# Substitutions in a nanobody designed against ribosomal protein uL30

The target is uL30, a protein of the large ribosomal subunit. Its site comprises a helical patch of hydrophobic and charged residues, an adjoining strand, and loops bearing aromatic and acidic side chains.

Target sequence: MEGVEEKKKEVPAVPETLKKKRRNFAELKIKRLRKKFAQKMLRKARRKLIYEKAKHYHKEYRQMYRTEIRMARMARKAGNFYVPAEPKLAFVIRIRGINGVSPKVRKVLQLLRLRQIFNGTFVKLNKASINMLRIVEPYIAWGYPNLKSVNELIYKRGYGKINKKRIALTDNALIARSLGKYGIICMEDLIHEIYTVGKRFKEANNFLWPFKLSSPRGGMKKKTTHFVEGGDAGNREDQINRLIRRMN

Starting nanobody (VHH) sequence: QVQLVESGGGLVQPGGSLRLSCAASGFTLRLNTLGWFRQDPGKEREFVAALAFVDDSTAYADSVKGRFTISRDNAKNTLYLQMNNPKPEDTAVYYCARSRSLRIYYSPEEFDYWGQGTQVTVSS

Structure prediction before any mutation:
């Protein structure tokens, strides 16, 4: 700063030190107002960007759906052999508790971040993760989540790991601060990265805290069954989406 | 949309060989188990063999172990049962079945889709 005091021509009035103090307040006020306006304009631009990204994603999702239908029709037209594309994404829910679990099963459940009953996580399907699912199969219900399920899970029960704490994803800024370096700045980017198993799936999924779901409405059959073993446990394919709806 | 279509059944001489095929559609083999069961009229379905696609592990009923071989062709999305040295007691309707399990289970209740069956007759 300025620390220099100057003598001004005398007008009966305010001391020079008070004049300088008033001028400094006025300059600080203008600087603060300019900063507020710049931040306002940045927020407006960000909201528009997020809107355009969401619009683009909805087009992409529609195209993915239309392509799958076209491929199924072409296969039927050429013959009876239809094999859908291999699923890339699973949602895995722990349905049996911690008592009586072998050390190997317990370790795999921990690696899947399924530490409590009715915890759920997204899993990228590859040879290693499928082998983990095989080891814990009696203790989990899993399947192929659709876009609606991914969307509803993240919006309703989405928590992020922020400073080692479980923080509800109530504001896109929370996402942008943690995942912005990967181009994930909003809820829609996060959903897209998870659903499409994008290049940064691992980072996006690790940011998400394991979902804490409720017990299913209408019950698991008890038994889970038992039937047990076969009750609700194992790969439910697309029926996992019905279970998610009952637990979310 | 899940379909299992068996073929290759027929008449075979004892000591000969026969290969059953099961063409699968509507699901990805890797995440599933396919198995063969057989049934005589008026009897329960009997486990014959199964293959878990996740690790290619196999299981066989004791009555067919060493004689039957289960295998697959990923390009054709097809499961095979090679029946070597068949015996008259192997005469039955053979069914292909799918389980969503990554493990092999022997009980018919663990299989959620079944083919129409193909007749195998071993002449005496």
């Amino acid at each position: 700063m300025e620390g220099v005091e100057e003598k001004k021509k005398e007008v009966p009035a305010v001391p020079e030190t008070l004049k300088k103090k008033r001028r400094n307040f006025a300059e600080l006020k203008i600087k603060r107002l300019r900063k507020k306006f710049a931040q306002k304009m940045l927020r407006k631009a960000r909201r528009k960007l997020i809107y355009e990204k969401a619009k683009h994603y909805h087009k992409e999702y529609r195209q993915m759906y239309r392509t799958e239908i076209r491929m199924a029709r072409m296969a039927r037209k050429a013959g009876n052999f239809y094999v859908p594309a291999e699923p890339k994404l699973a949602f895995v829910i722990r349905i049996r508790g911690i008592n009586g679990v072998s050390p190997k099963v317990r370790k795999v459940l921990q690696l899947l971040r399924l530490r409590q009953i009715f915890n759920g996580t997204f899993v990228k399907l590859n040879k290693a993760s499928i082998n983990m699912l095989r080891i814990v199969e009696p203790y989990i219900a899993w399947g192929y989540p659709n876009l609606k399920s991914v969307n509803e899970l993240i919006y309703k029960r989405g928590y992020g790991k922020i400073n080692k704490k479980r923080i509800a994803l109530t504001d896109n800024a929370l996402i942008a601060r943690s995942l912005g370096k990967y181009g994930i700045i909003c809820m829609e980017d996060l959903i897209h990265e998870i659903y499409t198993v994008g290049k940064r799936f691992k980072e996006a999924n690790n940011f998400l805290w394991p979902f804490k779901l409720s017990s299913p409405r209408g019950g698991m059959k008890k038994k889970t069954t038992h039937f047990v073993e076969g009750g609700d446990a194992g790969n439910r394919e697309d029926q996992i989406n019905r279970l998610i709806r009952r637990m979310n | 949309q899940v379909q299992l279509v068996e073929s290759g059944g027929g008449l075979v001489q004892p000591g000969g060989s026969l290969r059953l095929s099961c063409a699968a559609s509507g699901f990805t083999l890797r995440l599933n188990t396919l198995g063969w069961f057989r049934q005589d009229p008026g009897k329960e379905r009997e486990f014959v063999a199964a293959l878990a696609f996740v690790d290619d592990s196999t299981a066989y009923a004791d009555s067919v172990k060493g004689r039957f071989t289960i295998s697959r062709d990923n390009a054709k999305n097809t499961l095979y049962l090679q029946m070597n040295n068949p015996k008259p007691e192997d005469t039955a309707v053979y069914y292909c079945a799918r389980s969503r399990s990554l493990r092999i289970y022997y009980s018919p209740e663990e299989f959620d889709y079944w083919g129409q069956g193909t007749q195998v007759t071993v002449s005496s």

All structures are computed, and every binding outcome is inferred from them rather than measured. Numbering is sequential along each chain and follows no antibody scheme.

In the starting model, CDR1 meets the target around Glu86, CDR2 meets Ile130 and Arg134, and CDR3 extends from that helical patch to the target's Asn235–Glu237 loop. Each mutant is made from, and compared with, the incumbent, meaning the best design so far.

## 1. D55E/S101T

The predicted consequence of D55E/S101T for complex formation is a large loss. In the incumbent, Asp55 of CDR2 forms a salt bridge with target Arg134, and Ser101 of CDR3 hydrogen-bonds to target Glu137. Both substitutions keep the functional group and add just one carbon, yet the mutant cannot be placed reliably on the target. Tight geometry at either position could be responsible.

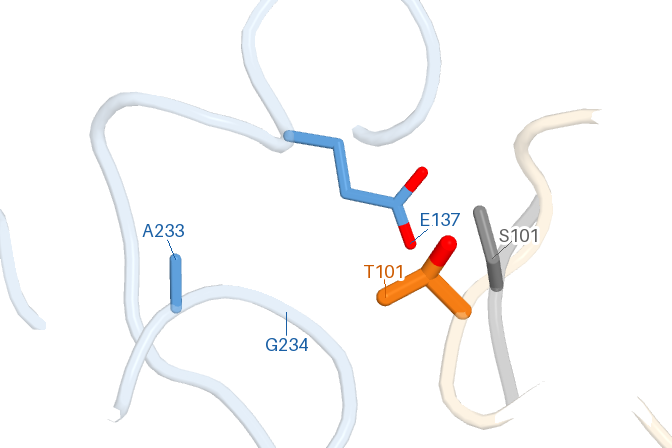
S101T laid onto the earlier design's pose, with the old side chain gray, the new one orange, and target Glu137, Ala233 and Gly234 blue. These views use one predicted model apiece and draw its polar contacts as dashes; the text follows the consensus of the predictions, so the two can differ.

## 2. L31F/R98N

The L31F/R98N mutant is predicted to lose much of its affinity. Leu31 of CDR1 sits against target Pro87, Ile130 and Tyr144, while Arg98 of CDR3 pairs with target Glu237. No dependable binding mode emerges for the mutant. Phenylalanine may crowd the hydrophobic patch and asparagine cannot supply the charge, but the two effects are not separated.

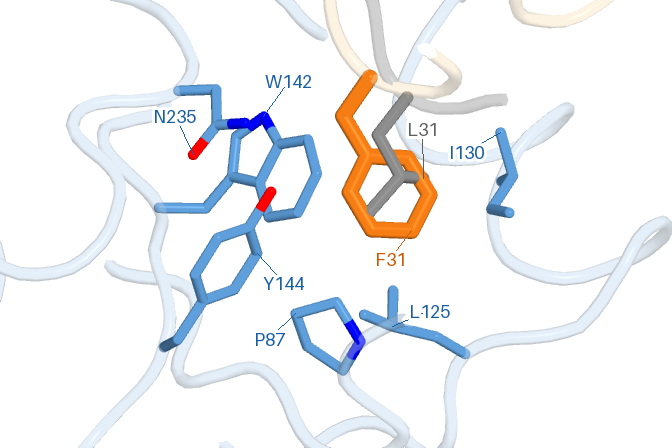
L31F among target residues including Pro87, Ile130 and Tyr144.

## 3. V54M

The V54M mutant's modelled affinity seems about the same as the incumbent's. Val54 of CDR2 rests on target Ile130, and the longer methionine also reaches Asn131 and Arg134. Binder Arg30 gains contact with target Ile130, while binder Arg100 stops packing against target Asn235. The extra reach brings no evident benefit, and valine stays.

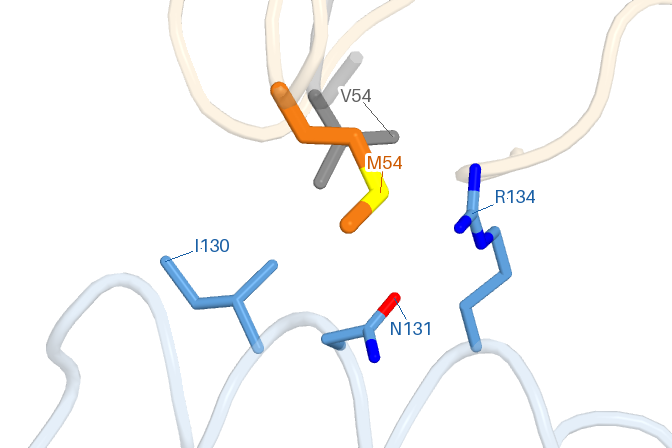
V54M beside target Ile130, Asn131 and Arg134.

## 4. V54A/R100I

V54A/R100I is likely a wash for predicted binding. Alanine only grazes target Ile130. In CDR3, Ile100 keeps arginine's packing against target Asn235, Arg236 and Glu237, adds Val228, and hydrogen-bonds to Asn235 through its own backbone. Binder Tyr105 also gains contact with target His226. Nonpolar packing may replace part of arginine's contribution, although the substitutions could offset each other. The pair is not adopted.

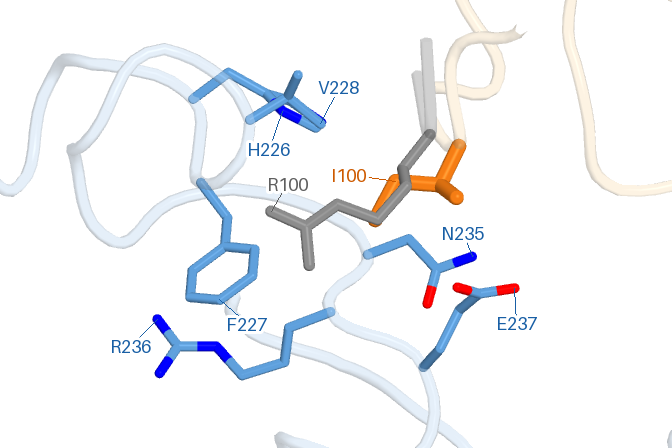
R100I with target residues including Val228, Asn235, Arg236 and Glu237.

## 5. D55Y

For D55Y, the computed effect on complex formation is a large loss. Tyrosine removes the carboxylate that pairs with target Arg134, and the mutant finds no convincing placement. This single substitution shows that binder position 55 is sensitive, probably because a short acidic side chain suits the neighbouring arginine better than a bulky neutral ring.

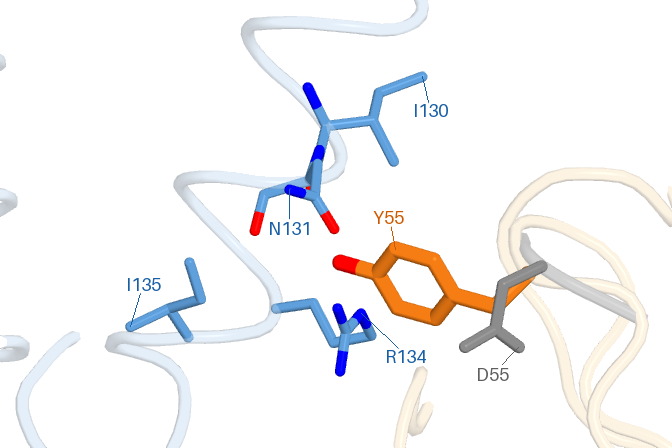
D55Y laid onto the earlier design's pose, near target Ile130, Asn131, Arg134 and Ile135.

## 6. S101N/R103H

The S101N/R103H mutant is expected to roughly keep the incumbent's affinity. Asn101 loses serine's hydrogen bond and only brushes target Glu137 and Gly234. Arg103 of CDR3 hydrogen-bonds to the backbone of target Arg134 and Ile135 and lies against Pro138. Histidine keeps the Arg134 bond, packs against Arg134 and Glu137, and bonds to Glu137 through its own backbone. These new contacts may compensate for those lost. The starting design remains the incumbent.

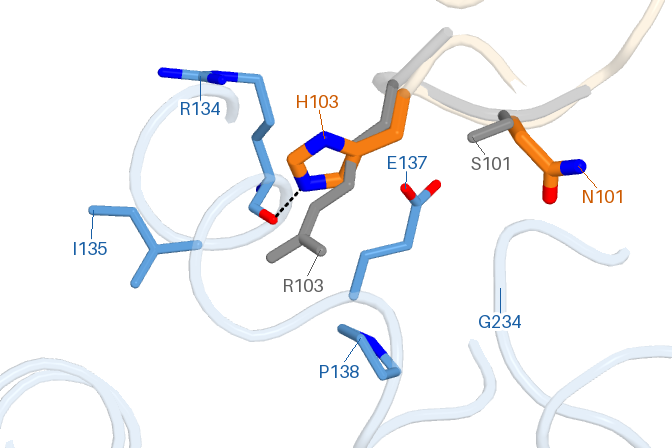
S101N/R103H with target Arg134, Ile135, Glu137, Pro138 and Gly234.

## 7. D112G

The D112G mutant's predicted affinity appears higher than the incumbent's. Asp112 of CDR3 has no consistent target contact, and glycine merely skims target Glu229. The gains lie elsewhere: binder Arg100 forms a salt bridge with Glu229 and a hydrogen bond to its backbone, and binder Ser101 meets target Phe227. Removing a negative charge near this acidic loop plausibly eases repulsion, and glycine's flexibility may also help CDR3 settle. D112G is carried forward.

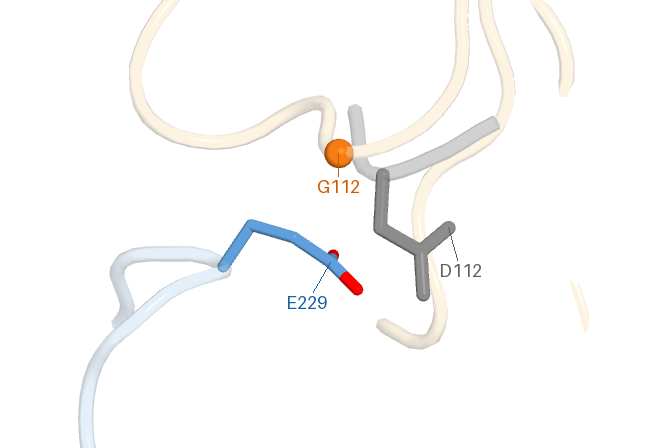
D112G near target Glu229.

## 8. R100W/E109K

R100W/E109K is likely a major setback for predicted binding. The incumbent's Arg100 has a salt bridge to target Glu229 and hydrogen bonds along that loop's backbone, while Glu109 of CDR3 pairs with Glu229 backbone to backbone. The mutant yields no trustworthy complex. Tryptophan is unlikely to reproduce arginine's polar network, but the charge reversal at 109 may also contribute.

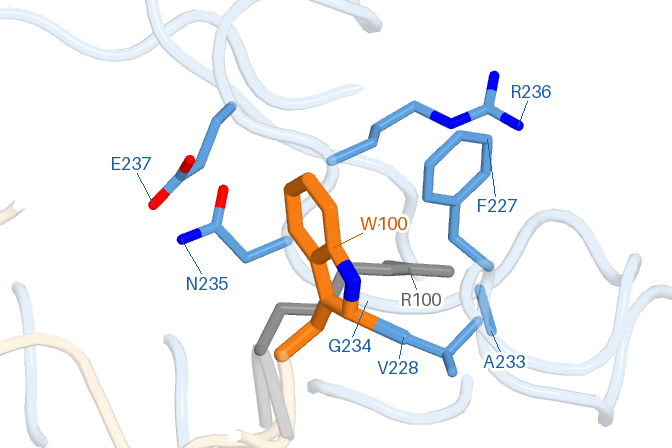
R100W with target residues including Phe227, Asn235, Arg236 and Glu237.

## 9. F111Y

F111Y makes essentially no difference to predicted complex formation. Either ring at this CDR3 position has only marginal contact with target Glu229, so the added hydroxyl apparently finds little to do. Binder Arg100 loses its packing against target Phe227, and binder Glu109 its backbone bond to Glu229, without evident cost. Phenylalanine is retained.

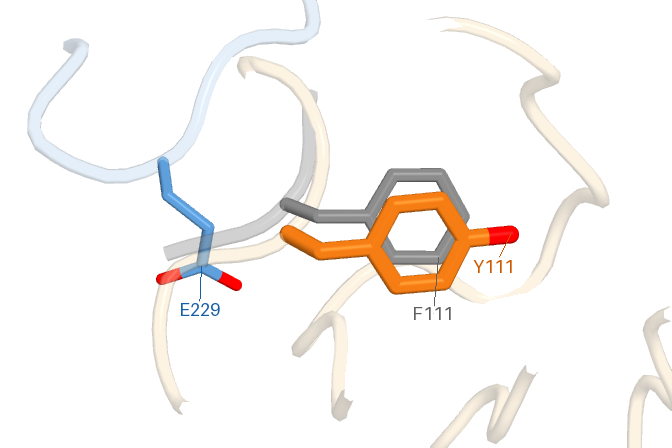
F111Y near target Glu229.

## 10. S101H/R103W

The S101H/R103W mutant is predicted to lose affinity sharply. In the incumbent, Ser101 engages target Glu137 and Phe227, and Arg103 bonds to the backbone of target Arg134 and Ile135. With both replaced by rings, the binding mode becomes uncertain. Crowding or lost hydrogen bonds could explain this, and neither substitution can be singled out.

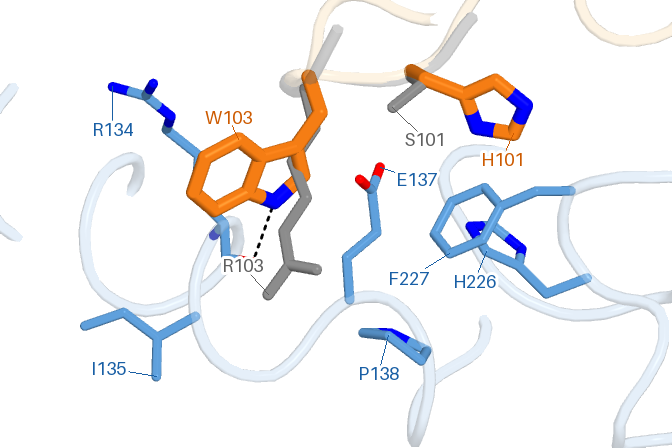
S101H/R103W with target residues including Arg134, Glu137, Pro138 and Phe227.

## 11. Y105Q/S107R

Compared with the incumbent, the Y105Q/S107R mutant seemingly has higher modelled affinity. Both positions lie in CDR3. Gln105 preserves tyrosine's packing against target Phe227, and Arg107 hydrogen-bonds to target His226, whereas serine has no lasting target partner. Arginine's longer reach is a plausible source of the gain, though it is not tested alone. Both substitutions join D112G in the incumbent.

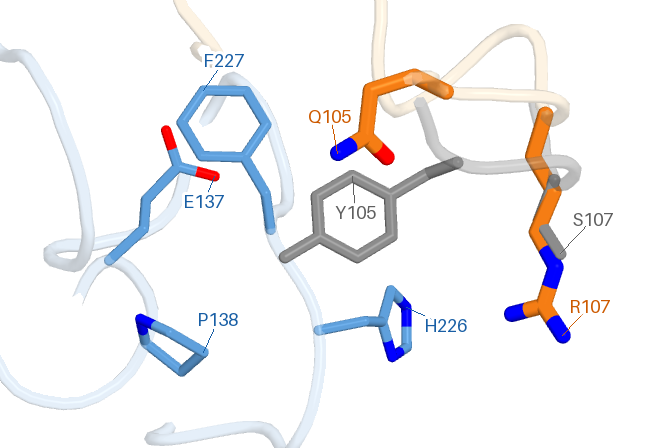
Y105Q/S107R with target Glu137, Pro138, His226 and Phe227.

## 12. R100Q

R100Q is likely a setback for computed affinity. Glutamine keeps the hydrogen bond to the backbone of target Asn235 and lies against Val228 and Glu237, but gives up arginine's contacts with Phe227 and Glu229. Binder Ser101 and Gln105 also leave Phe227, and binder Glu109 loses its bond to Glu229. Binder Arg107 gains a salt bridge to Glu229, but binder Glu110 brings a like charge near it. The overall grip on this target loop appears poorer, and arginine stays.

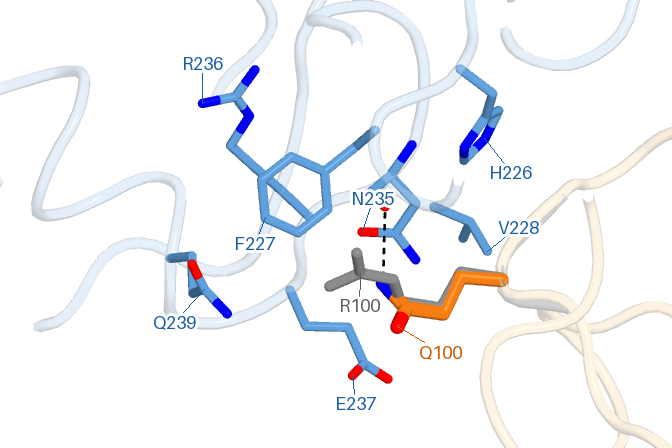
R100Q with target residues including Phe227, Val228, Asn235 and Glu237.

## 13. V54A

The predicted consequence of V54A for complex formation is a gain. Alanine gives up most of valine's contact with target Ile130, while the adjacent binder Asp55 packs against target Arg134 and recovers the salt bridge seen in the starting model. Binder Arg100 loses its packing and hydrogen bond with target Glu229.

The smaller side chain may let Asp55 approach the helix more closely. Mutant 4 shows no net benefit from V54A, but it also carries R100I and has an earlier background. V54A is carried forward.

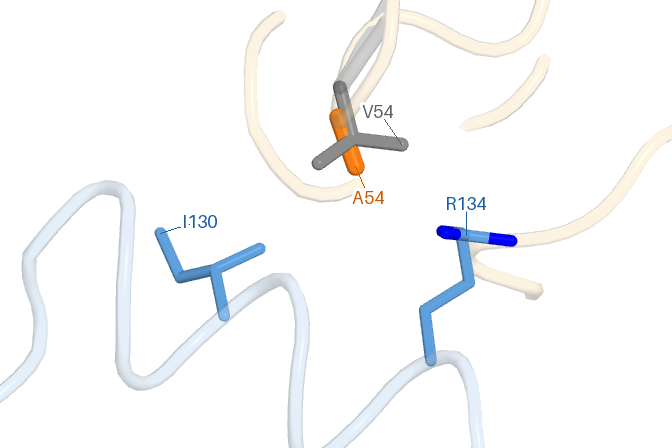
V54A beside target Ile130 and Arg134.

## 14. S101F

The S101F mutant is expected to lose a great deal of affinity. Phenylalanine exchanges serine's hydrogen bond to target Glu137 for packing against Glu137, His226, Ala233 and Gly234, and the backbone of binder Arg103 gains a bond to Glu137. Because mutant 6 tolerates losing the serine bond, the likelier problem is a bulky nonpolar ring beside a carboxylate. Serine is kept.

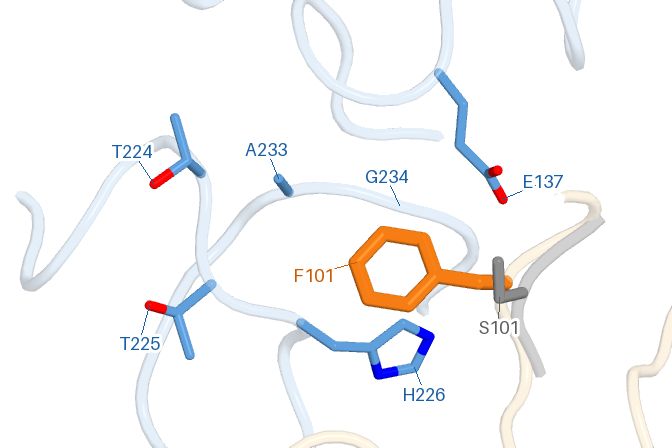
S101F with target residues including Glu137, His226, Ala233 and Gly234.

## 15. G26I/R103D

The G26I/R103D mutant's computed affinity seems far lower than the incumbent's. Ile26 of CDR1 keeps glycine's backbone hydrogen bond with target Tyr82. Asp103 trades arginine's bonds to the target backbone and its Pro138 contact for packing and a salt bridge with target Arg134, against which binder Asp55 no longer packs. The two aspartates may compete for one arginine, although strain from replacing glycine cannot be excluded.

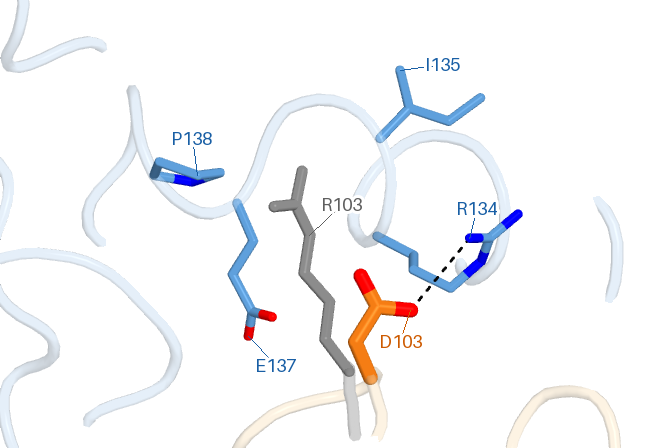
R103D with target Arg134, Ile135, Glu137 and Pro138.

## 16. F111W

F111W is likely a severe setback for predicted binding. The incumbent's Phe111 has no persistent target contact, and tryptophan only grazes target Val228. These contacts do not explain the result, though the larger ring might disturb the shape of CDR3.

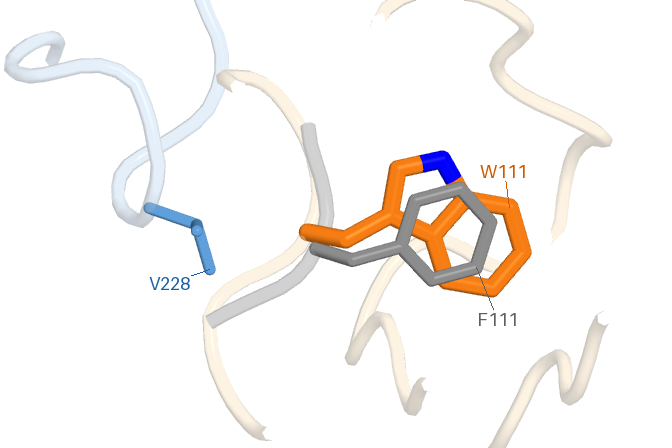
F111W near target Val228.

## 17. R100G

For R100G, the modelled effect on complex formation is a large loss. The incumbent's Arg100 lies against target Phe227, Asn235 and Glu237, whereas glycine scarcely reaches target Glu137 and Asn235. Removing the side chain probably leaves this surface unfilled and may loosen CDR3. The incumbent is unchanged.

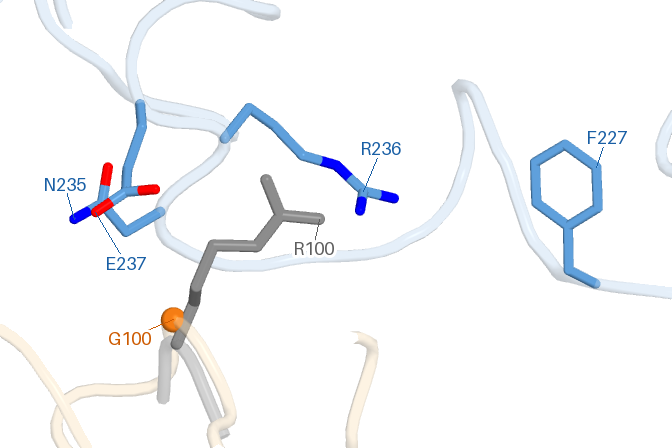
R100G with target Phe227, Asn235, Arg236 and Glu237.

## The final design and what the predictions favor

The best design is mutant 13, which carries V54A/Y105Q/S107R/D112G. Its predicted binding is far better than that of the starting nanobody, and its interface is modelled with confidence.

Final sequence: QVQLVESGGGLVQPGGSLRLSCAASGFTLRLNTLGWFRQDPGKEREFVAALAFADDSTAYADSVKGRFTISRDNAKNTLYLQMNNPKPEDTAVYYCARSRSLRIQYRPEEFGYWGQGTQVTVSS

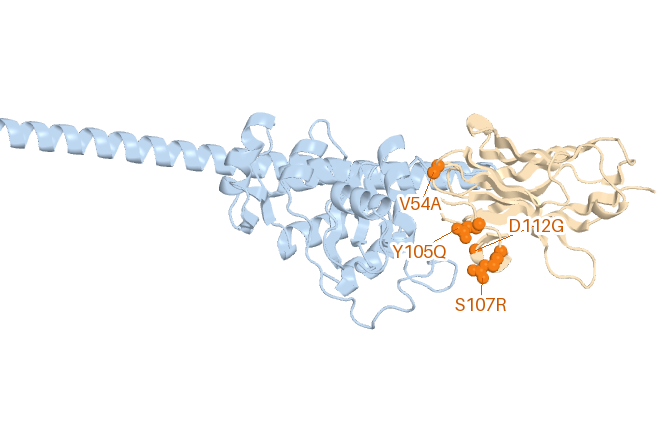
The whole final complex, with the target pale blue, the binder pale orange, and side chains that differ from the start as orange spheres.

The predictions favor a hydrophobic centre with polar contacts around it. Binder Leu31 and Leu102 cover target Ile130 and its neighbours, while binder Arg30, Asp55 and Arg98 pair with target Glu86, Arg134 and Glu237, respectively. Among these binder residues, only Asp55 is tested alone. Along the helical patch, the preferred binder has a small residue at 54, aspartate at 55, a small polar residue at 101, and a donor at 103 that reaches the target backbone, such as arginine or perhaps histidine.

Toward the target's His226–Glu237 stretch, the predictions favor a side chain at 100 that packs well against the loop: arginine outperforms glutamine and glycine, and isoleucine is tolerated alongside V54A. They also favor Gln105 together with Arg107, and glycine over aspartate at 112.

The predictions argue against large aromatic residues at binder positions 55 and 101, tryptophan at 111, and removal of the side chain at 100. Phenylalanine at 31, tryptophan at 100 or 103, and aspartate at 103 are also suspect, though each appears only in a double mutant.